# Editing an antibody against an Agromyces FHA domain-containing protein

The target is an FHA domain-containing protein from Agromyces: MVFGSGLVGRNPVAQPGEHFDHLVQIADRTLSVSKTHLEFGEHDGILWVADRFSGNGTIVRRPDDGALRCEPGRRYLVPRGSRVELASQFFEVG

The starting antibody Fv, numbered sequentially along each chain: VH: EVQLVESGGGLVQPGGSLRLSCAASGFTFSNYYIHWVRQSPGKGLEWVARIYPKVGSTRYADSVKGRFTISADTSKNTAYLQMNSLRAEDTAIYYCSRQLLPGNSAFDYWGQGTLVTVSS VL: DIQMTQSPILLSASVGDRVTITCRASQDVLYFLAWYQQRTNGSPRLLIYSASNLQSGVPSRFSGSRSGTDFTLTISSLQPEDIADYYCQQLFNVPFTFGAGTKVEIK

Predicted starting complex, target first:
């Protein structure tokens, strides 16, 4: 089963012509998370993320590889157990 | 309705310069990656450069880094490729194309191409 | 860089034949693979995106599939207007590399 794709941010909005299955809002009182901060997708059990040119960037912390600051627009595979940080906020991949 | 029109190709000597233009219409220019892709008999299709006009982010193929510069003027809906220190192997038809940002997108519209010939 | 190895280089078939073009990526590109058609003196035209999704306006005789790093473009019943060159392209990350192309002709 394919779970599709989504956007994560403080108030994520798809651009005209884009189609996402999920728009994931993260509460962020510090306003450090961009409105549309990163994009993700899942296919065949593989999660990937790509920074959407956010103001404060995206960091992926893998269980065995430490932290990686994402180059904007580049896709990074995110294994289970990883933590994805959006400025001062984060989510974990279970 | 979506159009991309390349111009600026021509004959140039090795070591010379050319500036290509890609005039875009029918879509919100700043929301798309704009790419240059070239095609030659020896190398086929070869991606050259990308710009995201909204923020000015650029990426280049190794074969052109330091010699080519991609830029955009959002007020004119136009991307440019400044080609310096041209070599014979840069001879190709140069296409511009667009791509929505990451996700499941591809290069969905291409211009007609403009020929660059580098020869003495 | 991710290499895209495309085969065959030349494919001769009869009208109505099922034809298959393959493309192998040198490393995993997930489903980020596109197929393009280019007719003589024309520009590339997008046929398939995300390995298997048919672009709007493309005839349904075209289809794409993925098995690991092996990708396939199929034309279920070859038509005279399908004479063209066909290219795969990976879109996982820059540089966005293309296969060398397959020339399809009617014998």
């Amino acid at each position: 089963m394919v779970f599709g794709s989504g956007l994560v941010g403080r108030n994520p909005v798809a651009q005209p012509g884009e189609h996402f299955d999920h728009l994931v809002q993260i509460a962020d009182r510090t306003l450090s998370v961009s409105k549309t901060h990163l994009e993700f997708g899942e296919h065949d059990g593989i999660l990937w993320v790509a920074d959407r040119f956010s103001g404060n960037g995206t960091i992926v912390r893998r269980p065995d590889d430490g932290a990686l600051r994402c180059e904007p627009g580049r896709r990074y595979l995110v294994p289970r157990g990883s933590r994805v940080e959006l400025a001062s906020q984060f989510f974990e991949v279970g | 309705e979506v159009q991309l029109v390349e111009s600026g190709g021509g004959l140039v000597q090795p070591g010379g310069s050319l500036r290509l233009s890609c005039a875009a219409s029918g879509f919100t220019f700043s929301n798309y990656y704009i790419h240059w892709v070239r095609q030659s008999p020896g190398k086929g299709l070869e991606w050259v450069a990308r710009i995201y006009p909204k923020v000015g982010s650029t990426r280049y193929a190794d074969s052109v880094k330091g010699r080519f510069t991609i830029s955009a003027d959002t007020s004119k809906n136009t991307a440019y490729l400044q080609m310096n220190s041209l070599r014979a192997e840069d001879t190709a038809i140069y296409y511009c194309s667009r791509q929505l940002l990451p996700g499941n997108s591809a290069f969905d519209y291409w211009g007609q191409g403009t020929l660059v010939t580098v020869s003495s | 860089d991710i290499q895209m190895t495309q085969s065959p280089i030349l494919l001769s078939a009869s009208v109505g034949d099922r034809v298959t073009i393959t493309c192998r990526a040198s490393q995993d590109v997930l489903y980020f693979l596109a197929w393009y058609q280019q007719r003589t003196n024309g520009s590339p035209r997008l046929l398939i995106y995300s390995a298997s999704n048919l672009q709007s306006g493309v005839p349904s005789r075209f289809s794409g599939s993925r098995s690991g790093t092996d990708f396939t473009l199929t034309i279920s019943s070859l038509q005279p207007e399908d004479i063209a060159d066909y290219y795969c392209q990976q879109l996982f990350n820059v540089p966005f590399t293309f296969g060398a192309g397959t020339k399809v002709e009617i014998k």

All structures and effects on binding described here are computed predictions, not laboratory measurements.

## Heavy L100A and light Y31K/N93S

What do heavy L100A and light Y31K/N93S do together? They are expected to reduce affinity sharply. Originally, heavy L100 in CDR-H3 rests against target G17 and E18, light Y31 meets target H43, and light N93 lies against target R74 while hydrogen-bonding to the R75 backbone. The mutant cannot be placed reliably, and the blame cannot be divided among its edits.

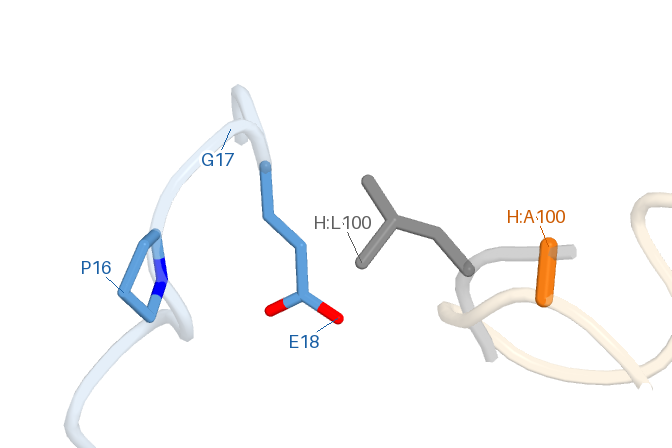
Heavy L100A near target P16, G17 and E18, with the old side chain gray, the new one orange and target residues blue. Here and below, any dashes link polar atoms that lie close in one sampled model; only those that persist from model to model count as bonds in the text.

## Heavy L101Y and light Y31H

How does the antibody take heavy L101Y with light Y31H? Predicted affinity falls. Heavy L101 normally leans on target R52, and light Y31 on target H43. The edits enlarge the first side chain and shrink the second, but the resulting binding mode is too uncertain to show which matters.

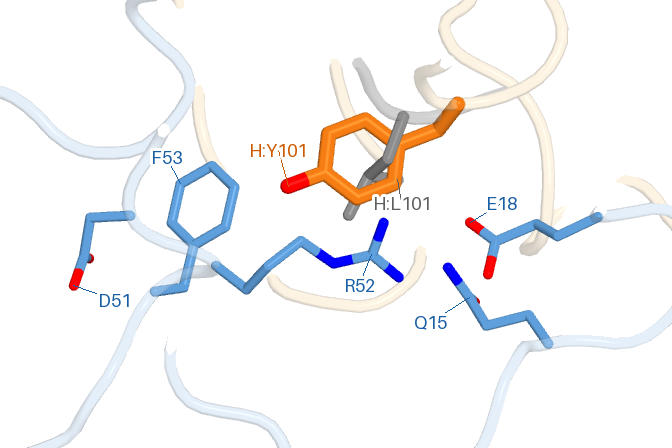
Heavy L101Y beside target Q15, E18, R52 and F53.

## Heavy L100F and light F32L

What if heavy L100F is paired with light F32L? The pair is expected to reduce affinity greatly, and no dependable complex emerges. Light F32 in CDR-L1 ordinarily touches target W48 and R75, both good partners for an aromatic ring. Losing that ring could be costly, as could crowding target G17 and E18 with a new one at heavy 100.

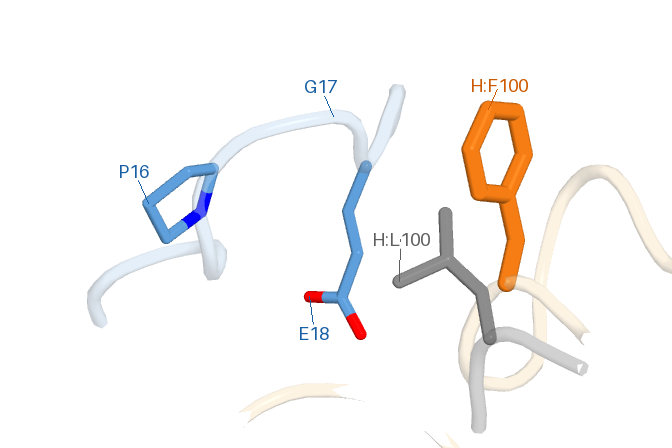
Heavy L100F near target P16, G17 and E18.

## Heavy L101Y and light F92Y

Next comes heavy L101Y with light F92Y: how do they fare? Modelled affinity drops steeply, and the docking is unresolved. In the starting design, light F92 in CDR-L3 nestles against target R75 and L77, where an added hydroxyl may be awkward. Both mutants containing heavy L101Y lose ground, which casts suspicion on that edit without isolating it.

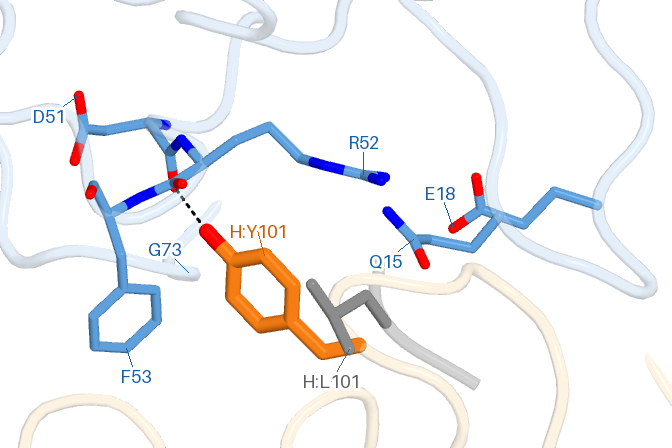
Heavy L101Y among target Q15, E18, D51, R52 and F53.

## Light Y31F

Does light Y31F alone make a difference? It is expected to reduce affinity. Tyrosine sits firmly against target H43, whereas phenylalanine only grazes it. Since the two differ by just a hydroxyl, that group probably helps seat the ring.

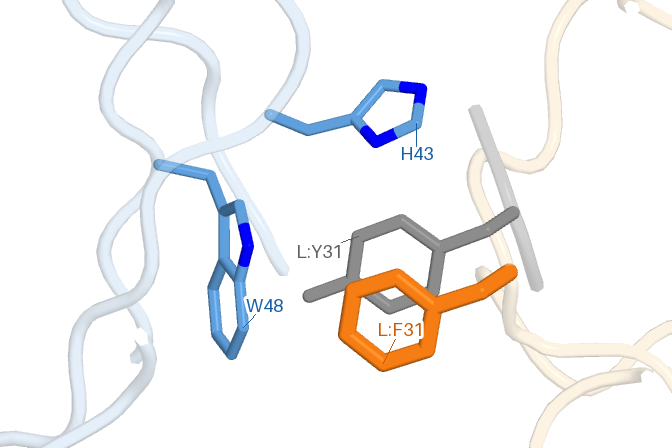
Light Y31F with target H43 and W48.

## Heavy Y52I

What follows from heavy Y52I? Predicted affinity suffers badly, and the starting design remains the working design. Heavy Y52 in CDR-H2 joins heavy Y33, V55 and S57 around target F53. With isoleucine there is no trustworthy pose, suggesting that a branched aliphatic group cannot stand in for the flat phenolic ring.

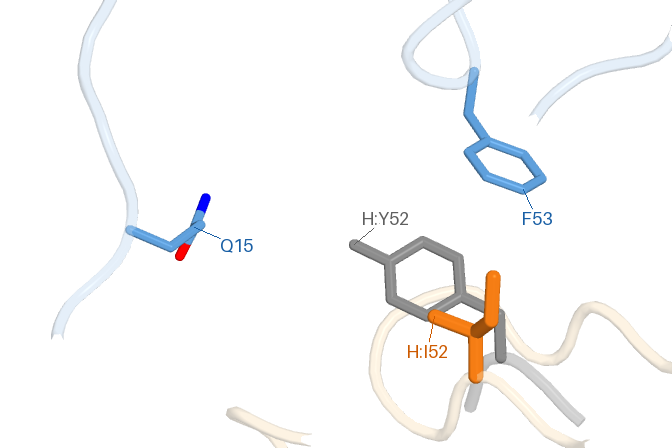
Heavy Y52I near target Q15 and F53.

## Heavy S57D

And heavy S57D, in the same loop? It is expected to enhance affinity and enters the working design. Aspartate contacts target F53 as serine did, while far away light N93 settles closer against target R75. The new charge makes no salt bridge to the target, so the local contacts leave the gain unexplained.

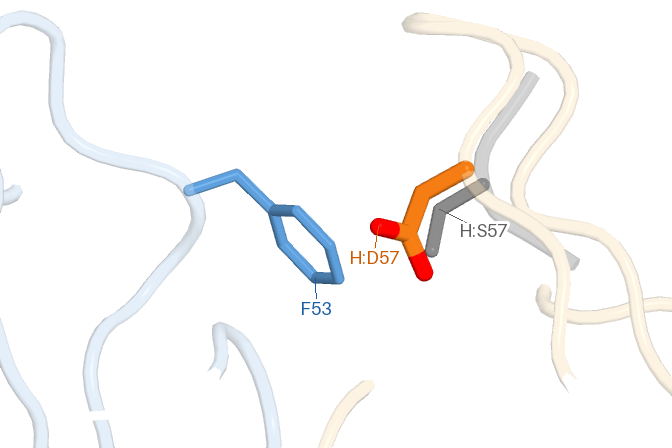
Heavy S57D beside target F53.

## Heavy D57Y/G103S

Where does heavy D57Y/G103S lead? To a large loss in computed affinity. Heavy Y57 reaches target P72 as well as F53, but heavy 103 gives up its backbone hydrogen bonds to target E39 and R75. Hydrogen bonds from heavy N31 to target Q15 and from heavy R59 to the target P72 backbone also vanish. This part of CDR-H3 may need glycine's flexibility, though the bulky tyrosine could contribute too.

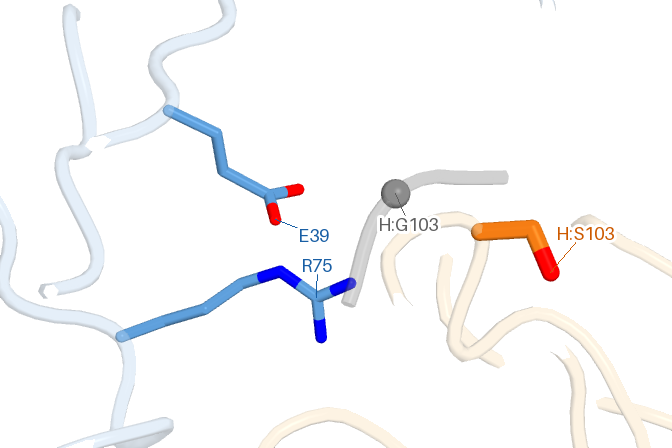
Heavy G103S with target E39 and R75.

## Heavy P102S/N104H

How about heavy P102S/N104H? This mutant is expected to enhance affinity and becomes the working design. Heavy P102 only skims the target, whereas serine fits against target E18 and F20 and hydrogen-bonds to E18 through its backbone. Replacing proline frees a backbone NH, a plausible source of the gain. Heavy 104 also moves from brushing target H19 to resting on S5. Light L30 picks up target L77, while light N93 eases off target R75.

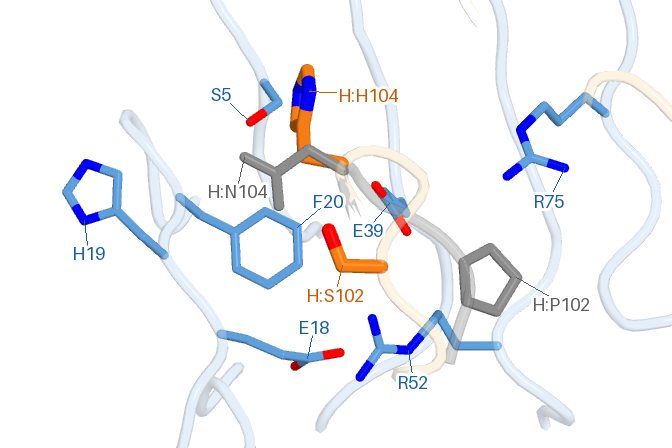
Heavy P102S/N104H among target S5, E18, H19, F20, E39, R52 and R75.

## Heavy H104N/A106P and light F96L

What happens with heavy H104N/A106P and light F96L? They are expected to enhance affinity, and all are carried forward. None of the three new residues touches the target consistently, and the heavy 104 contact with target S5 proves dispensable.

The effect is probably indirect, perhaps through loop shape. Heavy G103 gains a backbone hydrogen bond to target R75, light Y31 reaches target F3, and light N93 returns to R75, although light L30 leaves target L77.

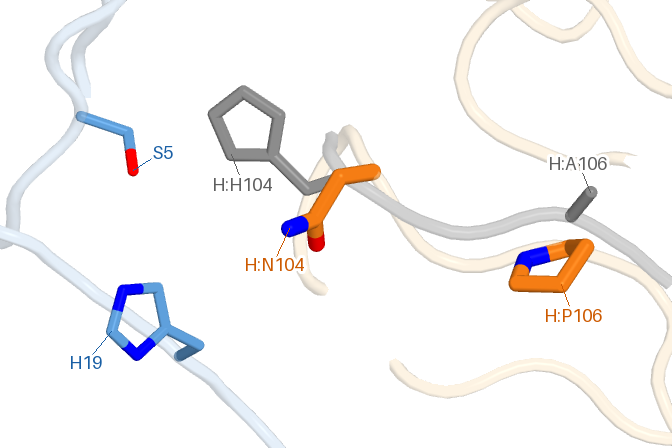
Heavy H104N/A106P with target S5 and H19.

## Heavy Y33D/D57N

What is the effect of heavy Y33D/D57N? Predicted affinity plunges, and the complex loses any well-defined arrangement. Both positions border target F53 in the working design. Trading the CDR-H1 tyrosine for a short, charged group seems the likelier cause, since aspartate offers a phenyl ring little nonpolar surface, but neither edit is tested alone.

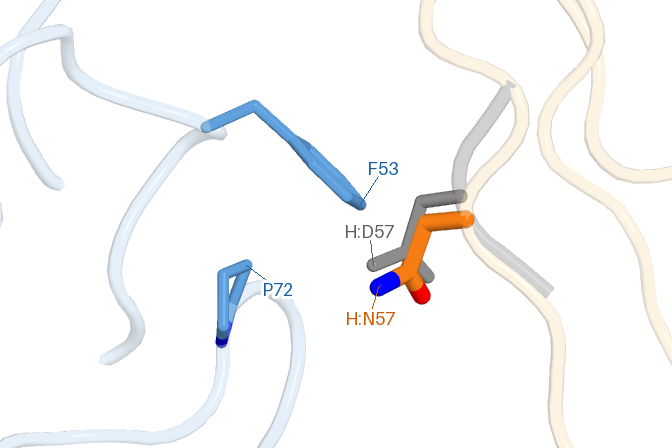
Heavy D57N near target F53 and P72.

## Heavy V55N and light L30I/F32V

How do heavy V55N and light L30I/F32V play out? They are expected to reduce affinity. The polar asparagine at heavy 55 keeps only a glancing contact with target F53. Light 30 shifts from target W48 to H43, and the smaller light V32 retains target R75 but loses W48. Two aromatic target residues thus lose cover at once, a likely reason for the decline.

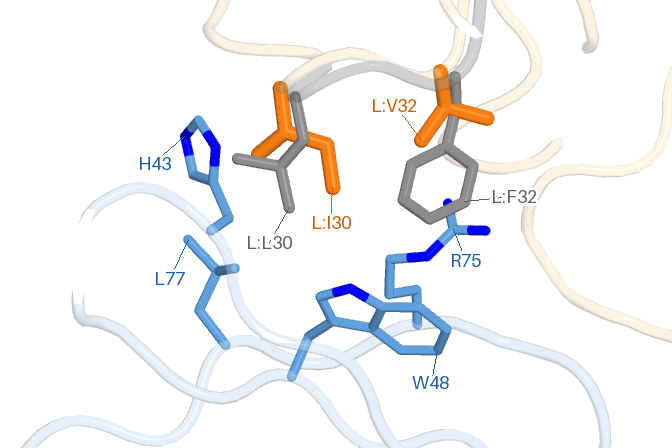
Light L30I/F32V with target H43, W48, R75 and L77.

## Light L91T/N93G

What does light L91T/N93G do in CDR-L3? It lowers predicted affinity. Light T91 preserves the backbone hydrogen bond to target R75. Glycine at light 93, however, loses asparagine's contacts with target R74 and R75, including its hydrogen bond to the R75 backbone, which makes it the stronger suspect. Light Y31 also slips off target F3, and light F92 off target L77.

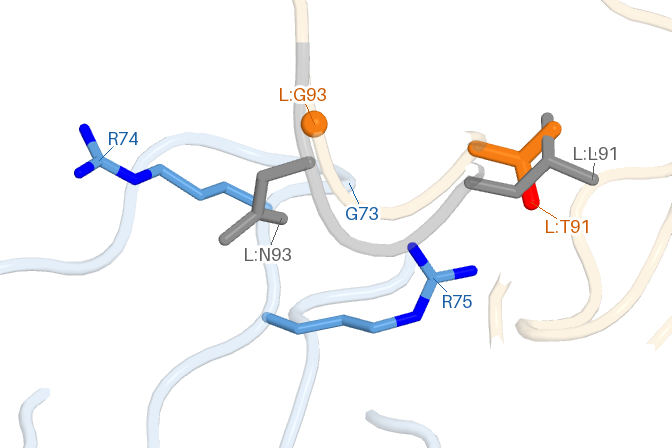
Light L91T/N93G beside target G73, R74 and R75.

## Heavy S102T

Does the extra methyl of heavy S102T matter? It is expected to reduce affinity. Threonine keeps serine's contacts with target E18 and F20 and even adds a hydrogen bond to E18, yet light Y31 parts from target F3. The branched side chain may nudge the whole fit, and an added hydrogen bond evidently guarantees nothing.

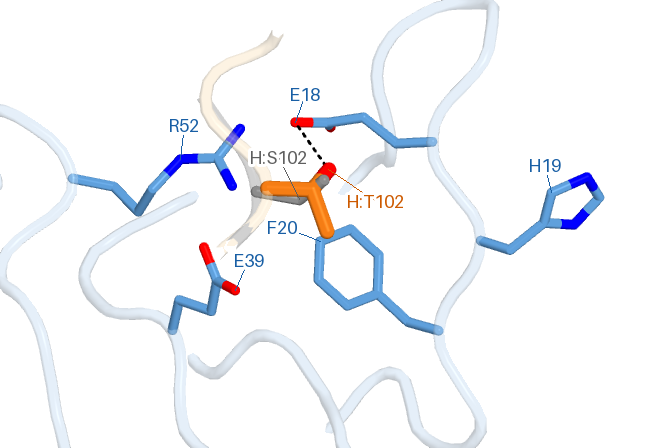
Heavy S102T among target E18, H19, F20, E39 and R52.

## Heavy D57S/P106A

What if heavy D57S/P106A restores two starting residues? It is expected to leave affinity about the same, and the working design stays as it is. Serine still meets target F53, and heavy 106 remains away from the target. The heavy G103 bond to target R75 and the light Y31 contact with target F3 both disappear at little apparent cost. Despite its earlier benefit, heavy D57 does not look essential here.

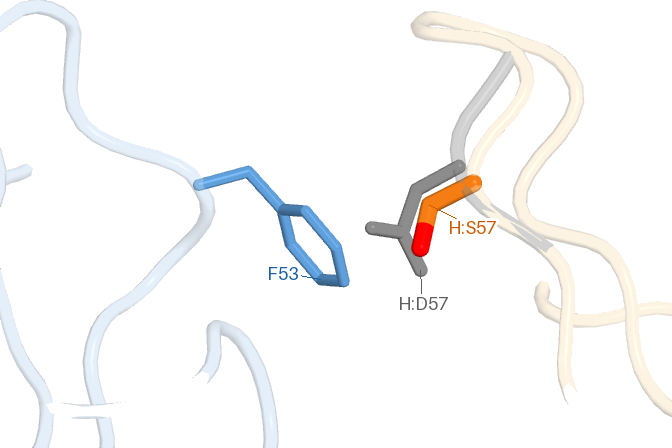
Heavy D57S beside target F53.

## Heavy R50L and light Y31M/V94R

How does heavy R50L combine with light Y31M/V94R? Computed affinity goes down. Heavy 50 loses its faint contacts with target F53 and P72, while light R94 merely skirts target E71 through R74, forming no salt bridge. Light M31 holds target H43 but not F3. Light L30 also drifts from target W48 to H43, and light R66 loses a hydrogen bond to H43. The loosened light-chain patch may explain the result, though no edit is isolated.

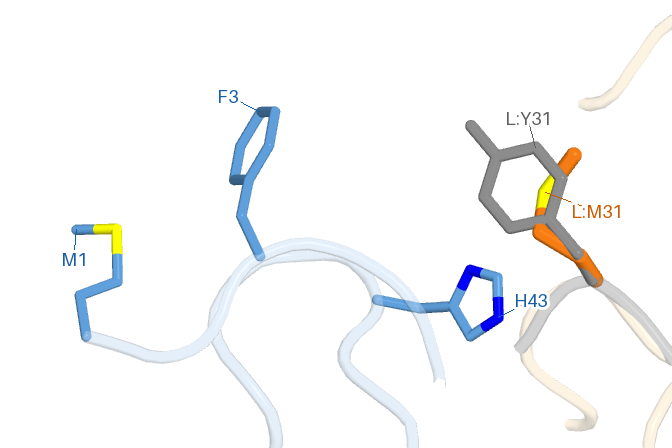
Light Y31M near target M1, F3 and H43.

## Heavy Y52W

What comes of heavy Y52W? It is expected to reduce affinity. In the working design, the tyrosine both lies against target F53 and hydrogen-bonds to target Q15. Tryptophan manages only the former, although the heavy N31 backbone now bonds to Q15. Heavy V55 loses target F53 and light Y31 loses target F3, so the larger ring may disturb the fit.

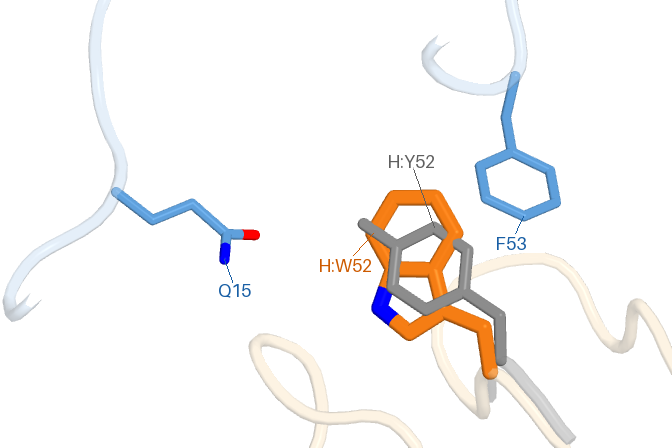
Heavy Y52W with target Q15 and F53.

## Heavy Y52D

And what of heavy Y52D? Predicted affinity falls a long way. Aspartate holds neither target Q15 nor F53. Heavy Y33 also lets go of F53, and heavy L101 of both target R52 and F53, while light L30 gains target H43. Alongside isoleucine and tryptophan, this suggests that the site needs a ring, preferably with tyrosine's size and hydroxyl.

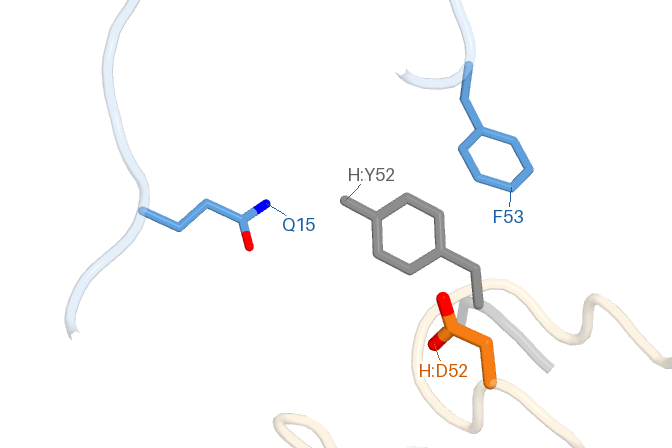
Heavy Y52D with target Q15 and F53.

## What this target wants

The best design overall carries heavy S57D/P102S/A106P and light F96L. It has a confidently modelled interface and is expected to bind far better than the start.

Its sequence is: VH: EVQLVESGGGLVQPGGSLRLSCAASGFTFSNYYIHWVRQSPGKGLEWVARIYPKVGDTRYADSVKGRFTISADTSKNTAYLQMNSLRAEDTAIYYCSRQLLSGNSPFDYWGQGTLVTVSS VL: DIQMTQSPILLSASVGDRVTITCRASQDVLYFLAWYQQRTNGSPRLLIYSASNLQSGVPSRFSGSRSGTDFTLTISSLQPEDIADYYCQQLFNVPLTFGAGTKVEIK

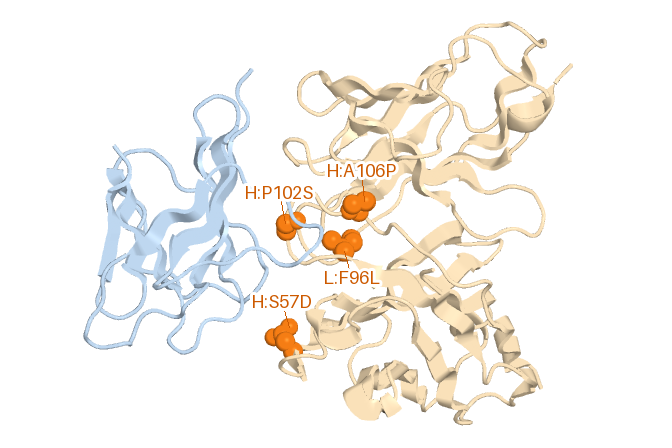
The whole final complex, with the target pale blue, the binder pale orange and side chains that differ from the start as orange spheres.

The predictions favor enclosing target F53 with aromatic and nonpolar side chains: heavy Y33, V55, L101 and, most clearly, Y52, which also bonds to target Q15. Heavy 57 accepts aspartate or serine, and heavy R59 supplies a salt bridge to target E71.

In CDR-H3, they favor leucine at heavy 100, serine at 102 and glycine at 103, with the backbone bonding to target E18, E39 and R75. On the light chain, L30 and F32 cover target W48, tyrosine at 31 suits target H43, and framework R66 pairs with target D44. Light L91, F92 and N93 hydrogen-bond to target R75, the last through its side chain.

The predictions argue against replacing heavy Y52 or light Y31, and against threonine at heavy 102. More tentatively, since these edits come in combinations, they also disfavor small polar groups at heavy 33 and 55, any side chain at heavy 103, and trimming light F32 or N93.